# Side-chain edits in a minibinder against FlgD

The target was the flagellar hook assembly protein FlgD from Limnobacter.

Target sequence: MVASVDSTAARSAQKANNTAGLLGKPEDVEAIQTRFLELLVAQLRNQDPLAPMDNAQVTSQMAQLNTVSGIQNLNKTMEGLGEIIAAGQFSQAVALVDKLVLVQGNRLTYSDQPTAGQFRVDGAYDRTVVSIKNGAGQVVRNLDLGRTARGMGEFTWDGKDDNGTKLPAGNYTFDVQGVSGDSMTALSTYSYDVIQSVDNNGASGFSIGTARGGSIKMSDIVKVF

Starting binder sequence: MSEERYEEIREIAKEMIKRGKKEGKTFEEFLEAMKANPEFKDLDSVEYIAFFALAEVYWRRLQ

Co-folded model of the target and the binder:
């Protein structure tokens, strides 16, 4: 019973068809559905049941709009779930404040007392060598640790250069090489740090501040002590 | 380092920073006083890293 609505329903169906690719809001779909019902009621009141009708096209366009609306509602639900998960991750990060952590990186802070860093041995090497560099990128100390076991290793540094001269306090870096014959392989390195703060950046997530400075991601933390 | 040991170091750092600030020390003066303290001869490198990092955090937090 849409014959007297055929031109209006066909125009509405053509508009809905043209609009289905442009609609991004559930209220637009609801308004179109309401308009469809109004047109159907107007058809019934005019009592023209014999006129040919293109109900299949209108029904198909309504089904397409309902599918789009369903996808939009699912996306909205997924966004809400994402917000809940992010709040939980932020709360977990806050629990790390004041904790000692190992962070992916090669920073080595020297404060006139022996310091330490860690590395991961991923294969069999004849020896493992730590190279400590100053702020200018110059190697000031090489530590030959000999053969080291697979897994996590640790070194300590007394703050002295290769000649035994004490170096000034400051920020150094280190690299670790696994040596096998003439070949050298860079190994993953880790720095000790303490979590100082967690900043909520809203929709951008959160950032983690550390005692040594700089912002890190939760994925940069490999161990909590 | 056990969680219990870490909490011990944390409480010591917190107390020593409060005292150093109450005495009007700079952070550098605080560190020099800590180097003279015999208790720091017994800290291993990781324990000292933890203490120093915590001291920096607490120094920044206290007015």
């Amino acid at each position: 019973m849409v014959a007297s609505v055929d031109s209006t329903a066909a125009r509405s169906a053509q508009k809905a068809n043209n609009t289905a690719g442009l609609l991004g809001k559930p209220e637009d779909v609801e308004a179109i559905q309401t308009r469809f019902l109004e047109l159907l009621v107007a058809q019934l009141r005019n009592q023209d049941p014999l006129a040919p009708m293109d109900n299949a096209q209108v029904t198909s366009q309504m089904a397409q709009l309902n599918t789009v609306s369903g996808i939009q509602n699912l996306n909205k639900t997924m966004e809400g779930l994402g917000e809940i998960i992010a709040a939980g991750q932020f709360s977990q990060a806050v629990a790390l404040v004041d904790k000692l952590v190992l962070v992916q990186g090669n920073r080595l802070t020297y404060s006139d007392q022996p310091t330490a860093g860690q590395f991961r041995v991923d294969g069999a090497y004849d020896r493992t060598v730590v190279s400590i560099k100053n702020g200018a990128g110059q190697v000031v100390r090489n530590l030959d640790l000999g053969r080291t076991a697979r897994g996590m290793g640790e070194f300590t540094w007394d703050g002295k250069d290769d000649n035994g001269t004490k170096l000034p306090a400051g920020n150094y870096t280190f690299d670790v090489q696994g040596v096998s014959g003439d070949s050298m392989t860079a190994l993953s390195t880790y720095s000790y740090d303490v979590i100082q703060s967690v900043d909520n950046n809203g929709a951008s997530g959160f950032s983690i501040g550390t005692a040594r400075g700089g912002s890190i991601k939760m994925s940069d933390i490999v161990k909590v002590f | 380092m056990s969680e219990e040991r870490y909490e011990e170091i944390r409480e010591i750092a917190k107390e020593m920073i409060k005292r150093g600030k109450k005495e009007g020390k700079t952070f550098e003066e605080f560190l020099e006083a800590m180097k003279a303290n015999p208790e720091f001869k017994d800290l291993d490198s990781v324990e000292y890293i933890a203490f120093f990092a915590l001291a920096e955090v607490y120094w920044r937090r206290l007015q």

All structures and binding effects described here were computed, not measured.

## Trial 1: p.Ile49His

The starting design served as the first template. Its Ile49, on helix 3, rested against the target's Thr115, Ala116 and Tyr192. The edit p.Ile49His was computed to be strongly unfavorable. No reliable binding arrangement emerged, perhaps because a flat, polar imidazole could not fill the space of a branched hydrocarbon.

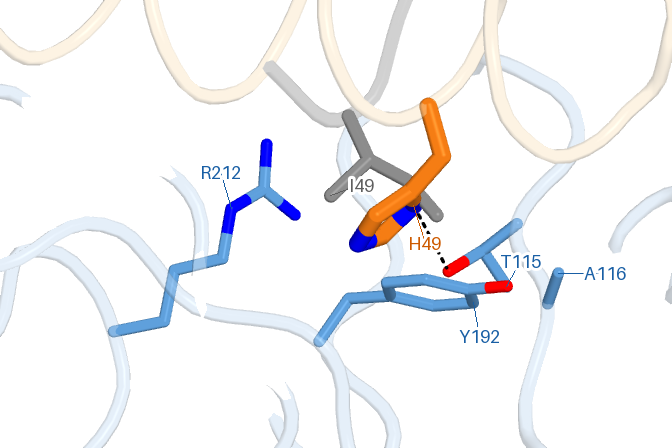
The edit p.Ile49His beside target Thr115, Ala116 and Tyr192, with the old side chain gray, the new one orange and target residues blue. Only one of the repeated predictions is pictured each time, with dashes for its possible hydrogen bonds; the text follows the consensus of the predictions, so the two can differ.

## Trial 2: p.Val57Asn and p.Arg61Gln

On binder helix 3, Val57 touched target Gln196 and Ala211, while Arg61 formed a salt bridge with target Asp98 and a hydrogen bond to the Gln196 backbone. Together, p.Val57Asn and p.Arg61Gln were computed to be highly unfavorable, and the binder's placement became uncertain. Lost nonpolar packing, lost charge pairing or both could have been responsible.

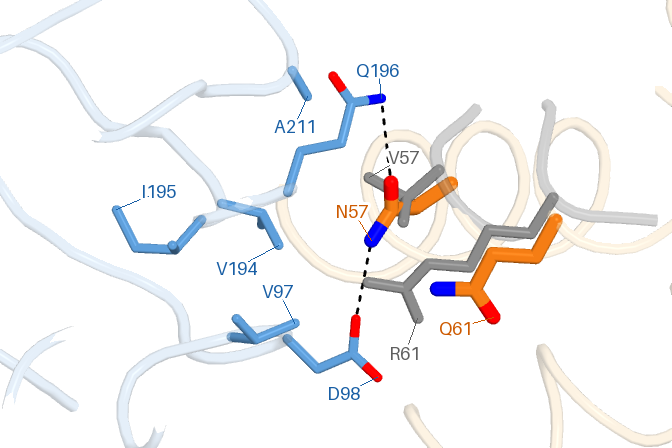
The edits p.Val57Asn and p.Arg61Gln near target Asp98, Gln196 and Ala211.

## Trial 3: p.Tyr48Arg

The edit p.Tyr48Arg replaced a helix 3 tyrosine that lay against the target's Gln113. It was computed to be unfavorable by a wide margin, with no dependable contacts to inspect. The ring may have offered a broad packing surface that a flexible, charged side chain could not reproduce.

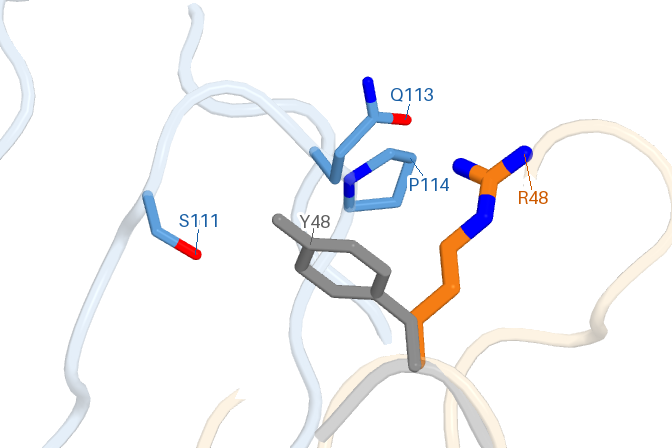
The edit p.Tyr48Arg, overlaid on the template's pose, with target Ser111, Gln113 and Pro114.

## Trial 4: p.Lys35Leu and p.Val57Asn

Binder Lys35, on helix 2, lay against target Asp112 and formed a salt bridge with it; binder Val57 met target Gln196 and Ala211. Combining p.Lys35Leu with p.Val57Asn was computed to be strongly unfavorable, leaving the complex poorly defined. Removing a charge pair and making a packing residue polar were both plausible costs, but their shares could not be separated.

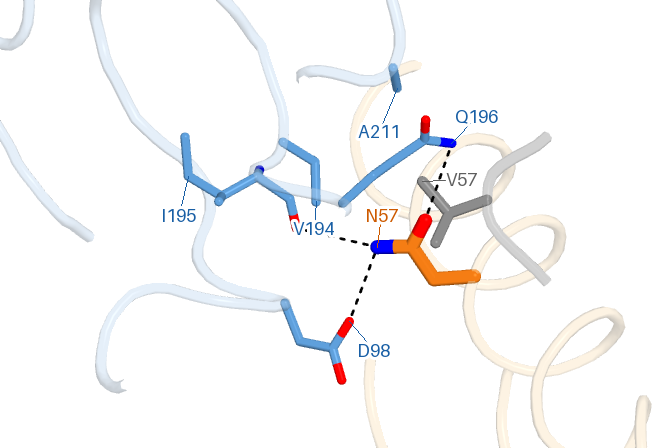
The edit p.Val57Asn among target Val194, Gln196 and Ala211.

## Trial 5: p.Glu3Lys and p.Arg61Asp

The edit p.Glu3Lys changed a helix 1 residue with no persistent target contact, and p.Arg61Asp changed the partner of target Asp98 and the Gln196 backbone. The pair was computed to be very unfavorable.

Neither new residue engaged the target consistently. Binder Arg60 lost its hydrogen bond to the target's Ala211 backbone, although binder Lys35 gained one to the Ser111 backbone. The likelier cause was the reversal at position 61, which replaced attraction to Asp98 with possible repulsion, but that edit was not tested alone.

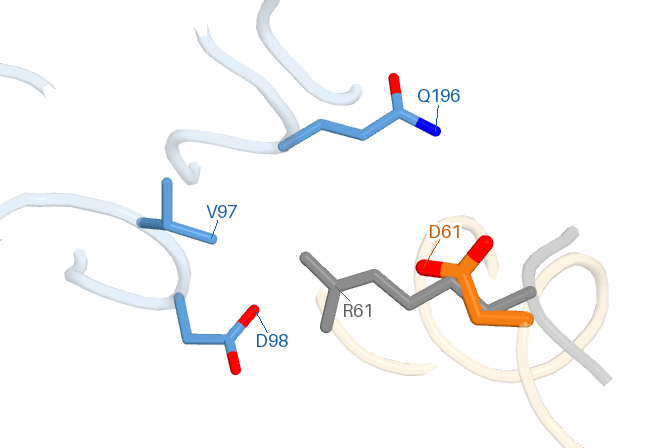
The edit p.Arg61Asp with target Val97, Asp98 and Gln196.

## Trial 6: p.Tyr48Phe and p.Ala50Pro

Within binder helix 3, Tyr48 contacted target Gln113 and Ala50 contacted target Leu100. The variant carrying p.Tyr48Phe and p.Ala50Pro was computed to be highly unfavorable and could not be placed reliably. Proline lacks a backbone amide hydrogen and may have distorted the helix, though a cost from losing the tyrosine hydroxyl could not be excluded.

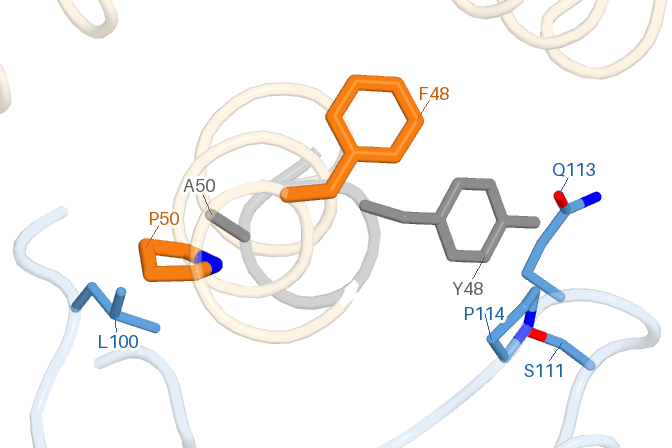
The edits p.Ala50Pro and p.Tyr48Phe near target Leu100, Gln113 and Pro114.

## Trial 7: p.Arg61Leu

Binder Arg61, the partner of target Asp98 and the Gln196 backbone, was changed alone in p.Arg61Leu. The effect was computed to be large and unfavorable, and no trustworthy complex resulted. Leucine's side chain offers neither charge nor hydrogen bonds, which suggested that arginine's polar interactions mattered, in keeping with the glutamine and aspartate variants.

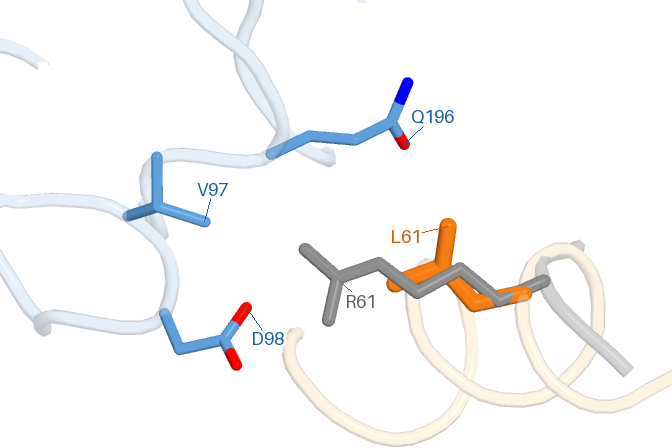
The edit p.Arg61Leu, superimposed on the template's pose, beside target Val97, Asp98 and Gln196.

## Trial 8: p.Glu3Phe and p.Val46Gly

Binder Glu3 had no stable partner on the target, whereas Val46, early in helix 3, leaned on target Tyr192. The edits p.Glu3Phe and p.Val46Gly were computed to be strongly unfavorable, with the binding mode unresolved. Glycine probably sacrificed packing and loosened the helix, although the new phenylalanine may also have contributed.

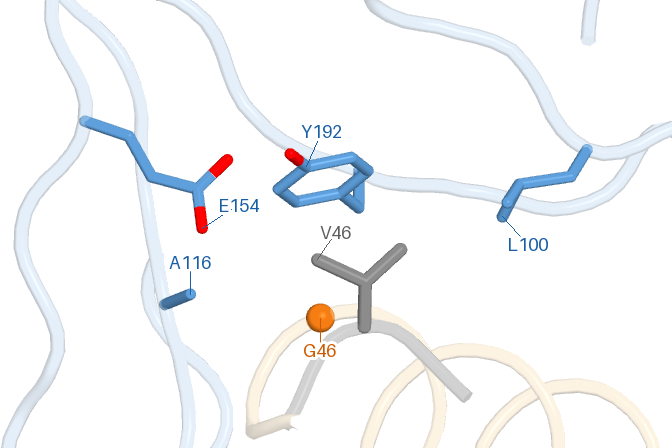
The edit p.Val46Gly, laid onto the template's pose, near target Leu100, Ala116 and Tyr192.

## Trial 9: p.Ile49Lys

The edit p.Ile49Lys returned to the binder isoleucine nestled against target Thr115, Ala116 and Tyr192. Lysine was computed to be very unfavorable and gave no credible bound arrangement. Taken with the histidine result, this suggested a site suited to nonpolar packing, where shielding a polar or charged group from water was costly.

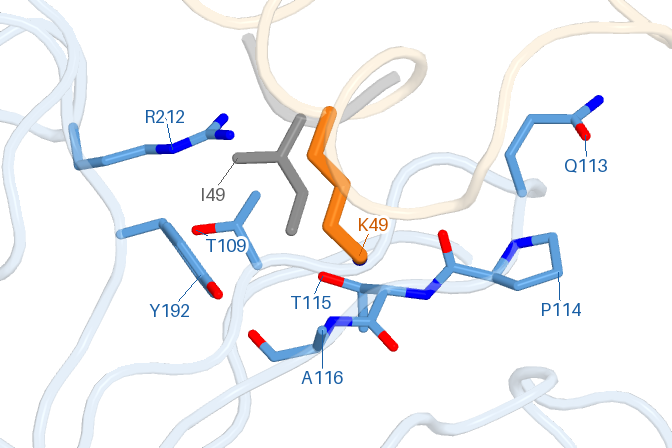
The edit p.Ile49Lys, overlaid on the template's pose, among target Thr115, Ala116, Tyr192 and Arg212.

## Trial 10: p.Tyr58Trp and p.Arg61Thr

On binder helix 3, Tyr58 touched and hydrogen-bonded to target Asp98, while Arg61 engaged that same aspartate and the Gln196 backbone. Introducing p.Tyr58Trp with p.Arg61Thr was computed to be highly unfavorable. New contacts could not be assigned with confidence. Given trial 7, losing the arginine may have been enough, so tryptophan's own effect remained unknown.

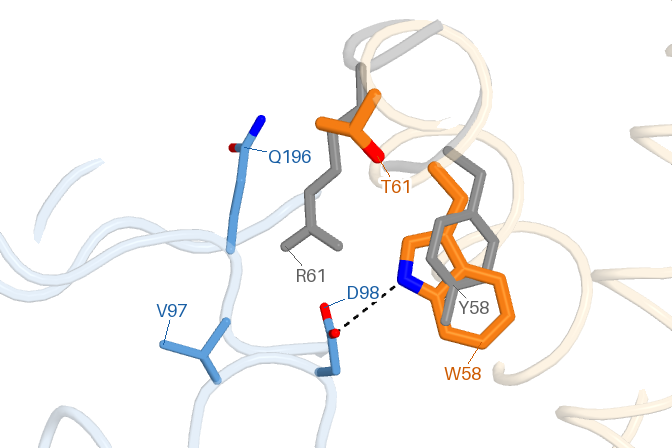
The edits p.Tyr58Trp and p.Arg61Thr with target Val97, Asp98 and Gln196.

## Trial 11: p.Arg10Gln

From binder helix 1, Arg10 also formed a salt bridge with target Asp98. The edit p.Arg10Gln was computed to be roughly neutral, and the template was retained.

Gln10 hydrogen-bonded to the Asp98 backbone. Elsewhere, binder Lys35 lost its packing with target Asp112, and binder Tyr58 and Arg60 lost hydrogen bonds to target Asp98 and the Ala211 backbone, respectively. The new bond may have offset these losses; charge appeared less important here than at position 61.

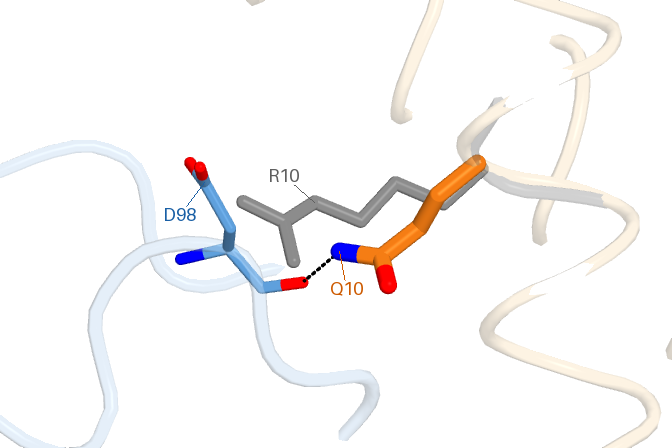
The edit p.Arg10Gln beside target Asp98.

## Trial 12: p.Val57Ile

The edit p.Val57Ile added a carbon to the binder side chain touching target Gln196 and Ala211. It was computed to be favorable, and the variant became the template.

Ile57 kept those contacts and also reached target Val194. Binder Met1 now met target Leu100, and binder Ser45 and Tyr48 met target Pro114. Meanwhile, binder Leu54 lost contact with Val194, and Arg60 lost its hydrogen bonds to target Gln196 and Ala211. Isoleucine probably filled the site more fully while preserving valine's branch near the backbone.

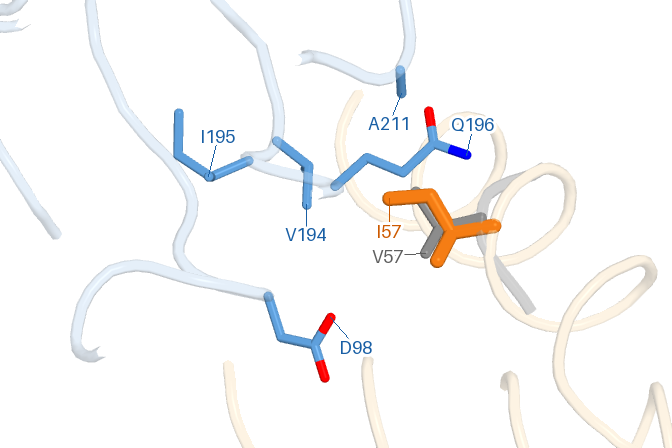
The edit p.Val57Ile among target Val194, Gln196 and Ala211.

## Trial 13: p.Ala53Gly and p.Tyr58Arg

In helix 3 of the new template, Ala53 sat against target Val194, and Tyr58 only grazed target Asp98. The combination of p.Ala53Gly and p.Tyr58Arg was computed to be strongly unfavorable, with no well-defined complex. Glycine may have left a gap and weakened the helix, or arginine may have crowded the positive charges already around Asp98.

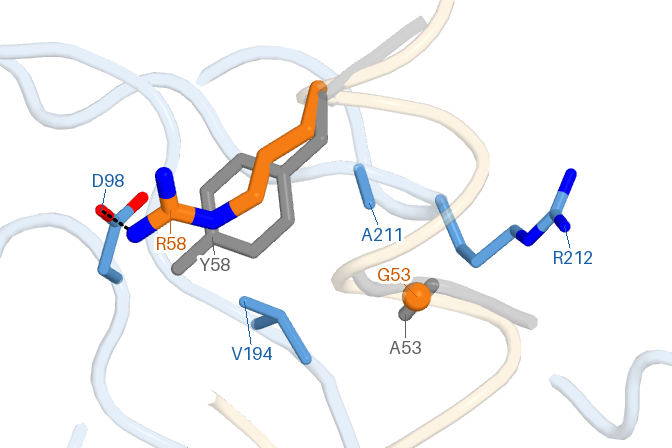
The edits p.Ala53Gly and p.Tyr58Arg near target Asp98 and Val194.

## Trial 14: p.Phe40Leu and p.Ser45Ala

Binder Phe40 lay in a loop without lasting target contact, and Ser45, on helix 3, touched target Pro114 and Thr115. The edits p.Phe40Leu and p.Ser45Ala were computed to be favorable, and both joined p.Val57Ile in the template.

Leu40 likewise had no regular target partner. Ala45 kept serine's contacts and added target Thr156, while binder Lys35 gained a backbone hydrogen bond with target Gln113. Alanine may have steadied the helix and packed more comfortably, or leucine may have adjusted the loop; neither could be credited alone.

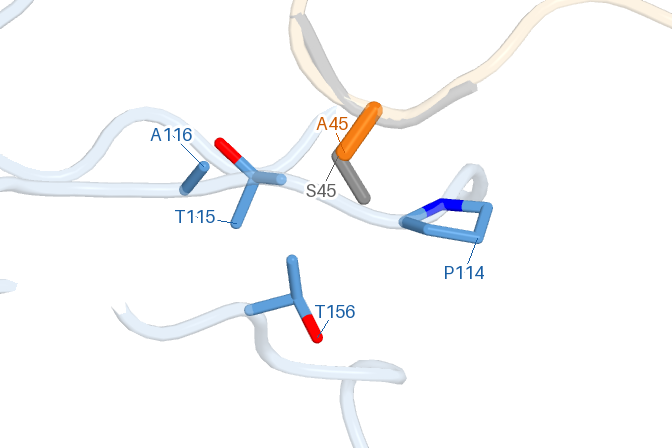
The edit p.Ser45Ala with target Pro114, Thr115 and Thr156.

## Trial 15: p.Lys35Ile and p.Ile57Leu

Binder Lys35 had packing and a salt bridge with target Asp112, plus the backbone bond with Gln113. Binder Ile57 spanned target Val194, Gln196 and Ala211. Pairing p.Lys35Ile with p.Ile57Leu was computed to be unfavorable by a large margin.

Ile35 retained the packing and backbone bond but not the salt bridge, and Leu57 touched only Gln196. The missing charge, leucine's differently placed branch or both probably accounted for the decline.

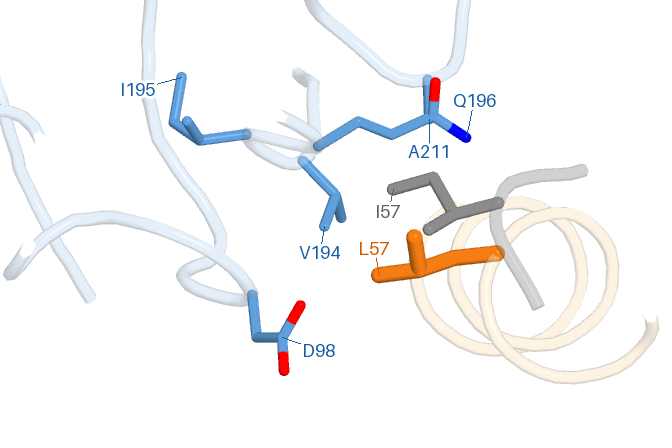
The edit p.Ile57Leu beside target Val194, Gln196 and Ala211.

## Trial 16: p.Tyr6Leu and p.Phe52Asp

Binder Tyr6, on helix 1, hydrogen-bonded to the target's Asp98 backbone and lay along Lys99 and Leu100. Binder Phe52, on helix 3, touched target Ser111 and Gln113 and shared a backbone hydrogen bond with Arg212. Together, p.Tyr6Leu and p.Phe52Asp were computed to be about neutral and were not carried forward.

Leu6 kept only Leu100. Asp52 retained the backbone bond, hydrogen-bonded to Ser111 and formed a salt bridge with Arg212. Binder Glu3 paired with target Lys99, and binder Ala50 touched Leu100. However, binder Arg10 lost its Asp98 bridge and approached the like-charged Lys99, while binder Lys35 lost its Gln113 bond and Tyr48 its contact with target Pro114. Gains and losses may have cancelled.

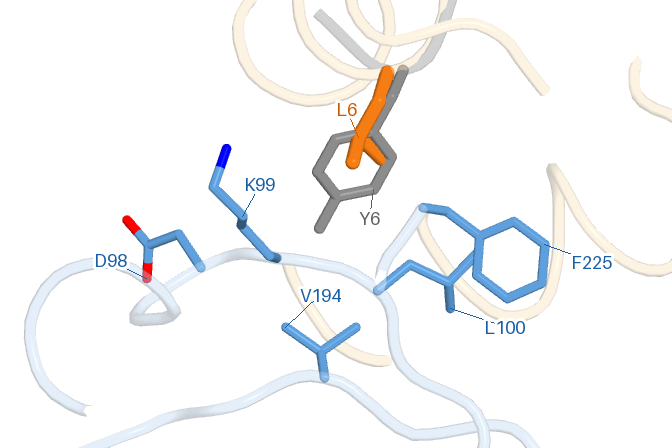
The edit p.Tyr6Leu near target Asp98, Lys99 and Leu100.

## The final design and what the predictions favored

The best design came from trial 14 and carried p.Phe40Leu, p.Ser45Ala and p.Val57Ile. It was computed to be far more favorable than the start, with a confidently predicted interface.

Final binder sequence: MSEERYEEIREIAKEMIKRGKKEGKTFEEFLEAMKANPELKDLDAVEYIAFFALAEIYWRRLQ

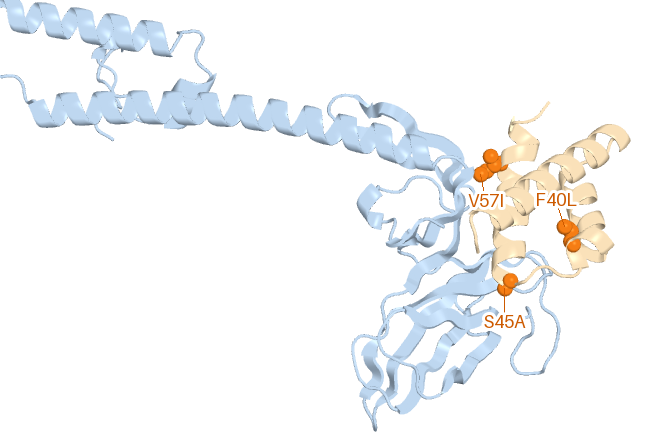
The whole final complex, with the target pale blue, the binder pale orange and side chains that differ from the start as orange spheres.

The predictions favored a closely fitting, largely nonpolar face on binder helix 3. Ile49 suited the patch formed by target Thr115, Ala116 and Tyr192, Ile57 suited target Val194, Gln196 and Ala211, and the aromatic Tyr48 covered target Gln113 and Pro114. The binder's smaller Ala45, Val46 and Ala53 completed this face, although their roles were tested only in paired edits.

Around that face, the predictions favored complementary charge, most clearly binder Arg61 against target Asp98. Binder Lys35 with target Asp112 had less direct support, and binder Glu56 with target Arg212 went untested. Binder position 10 tolerated glutamine, and positions 6 and 52 tolerated leucine and aspartate together.

The clearest changes to avoid for predicted binding were polar or charged side chains at binder position 49, arginine at 48 and removal of Arg61. Paired edits also cautioned against glycine or proline in helix 3, asparagine or leucine at 57, replacement of Tyr58 and nonpolar substitutes for Lys35.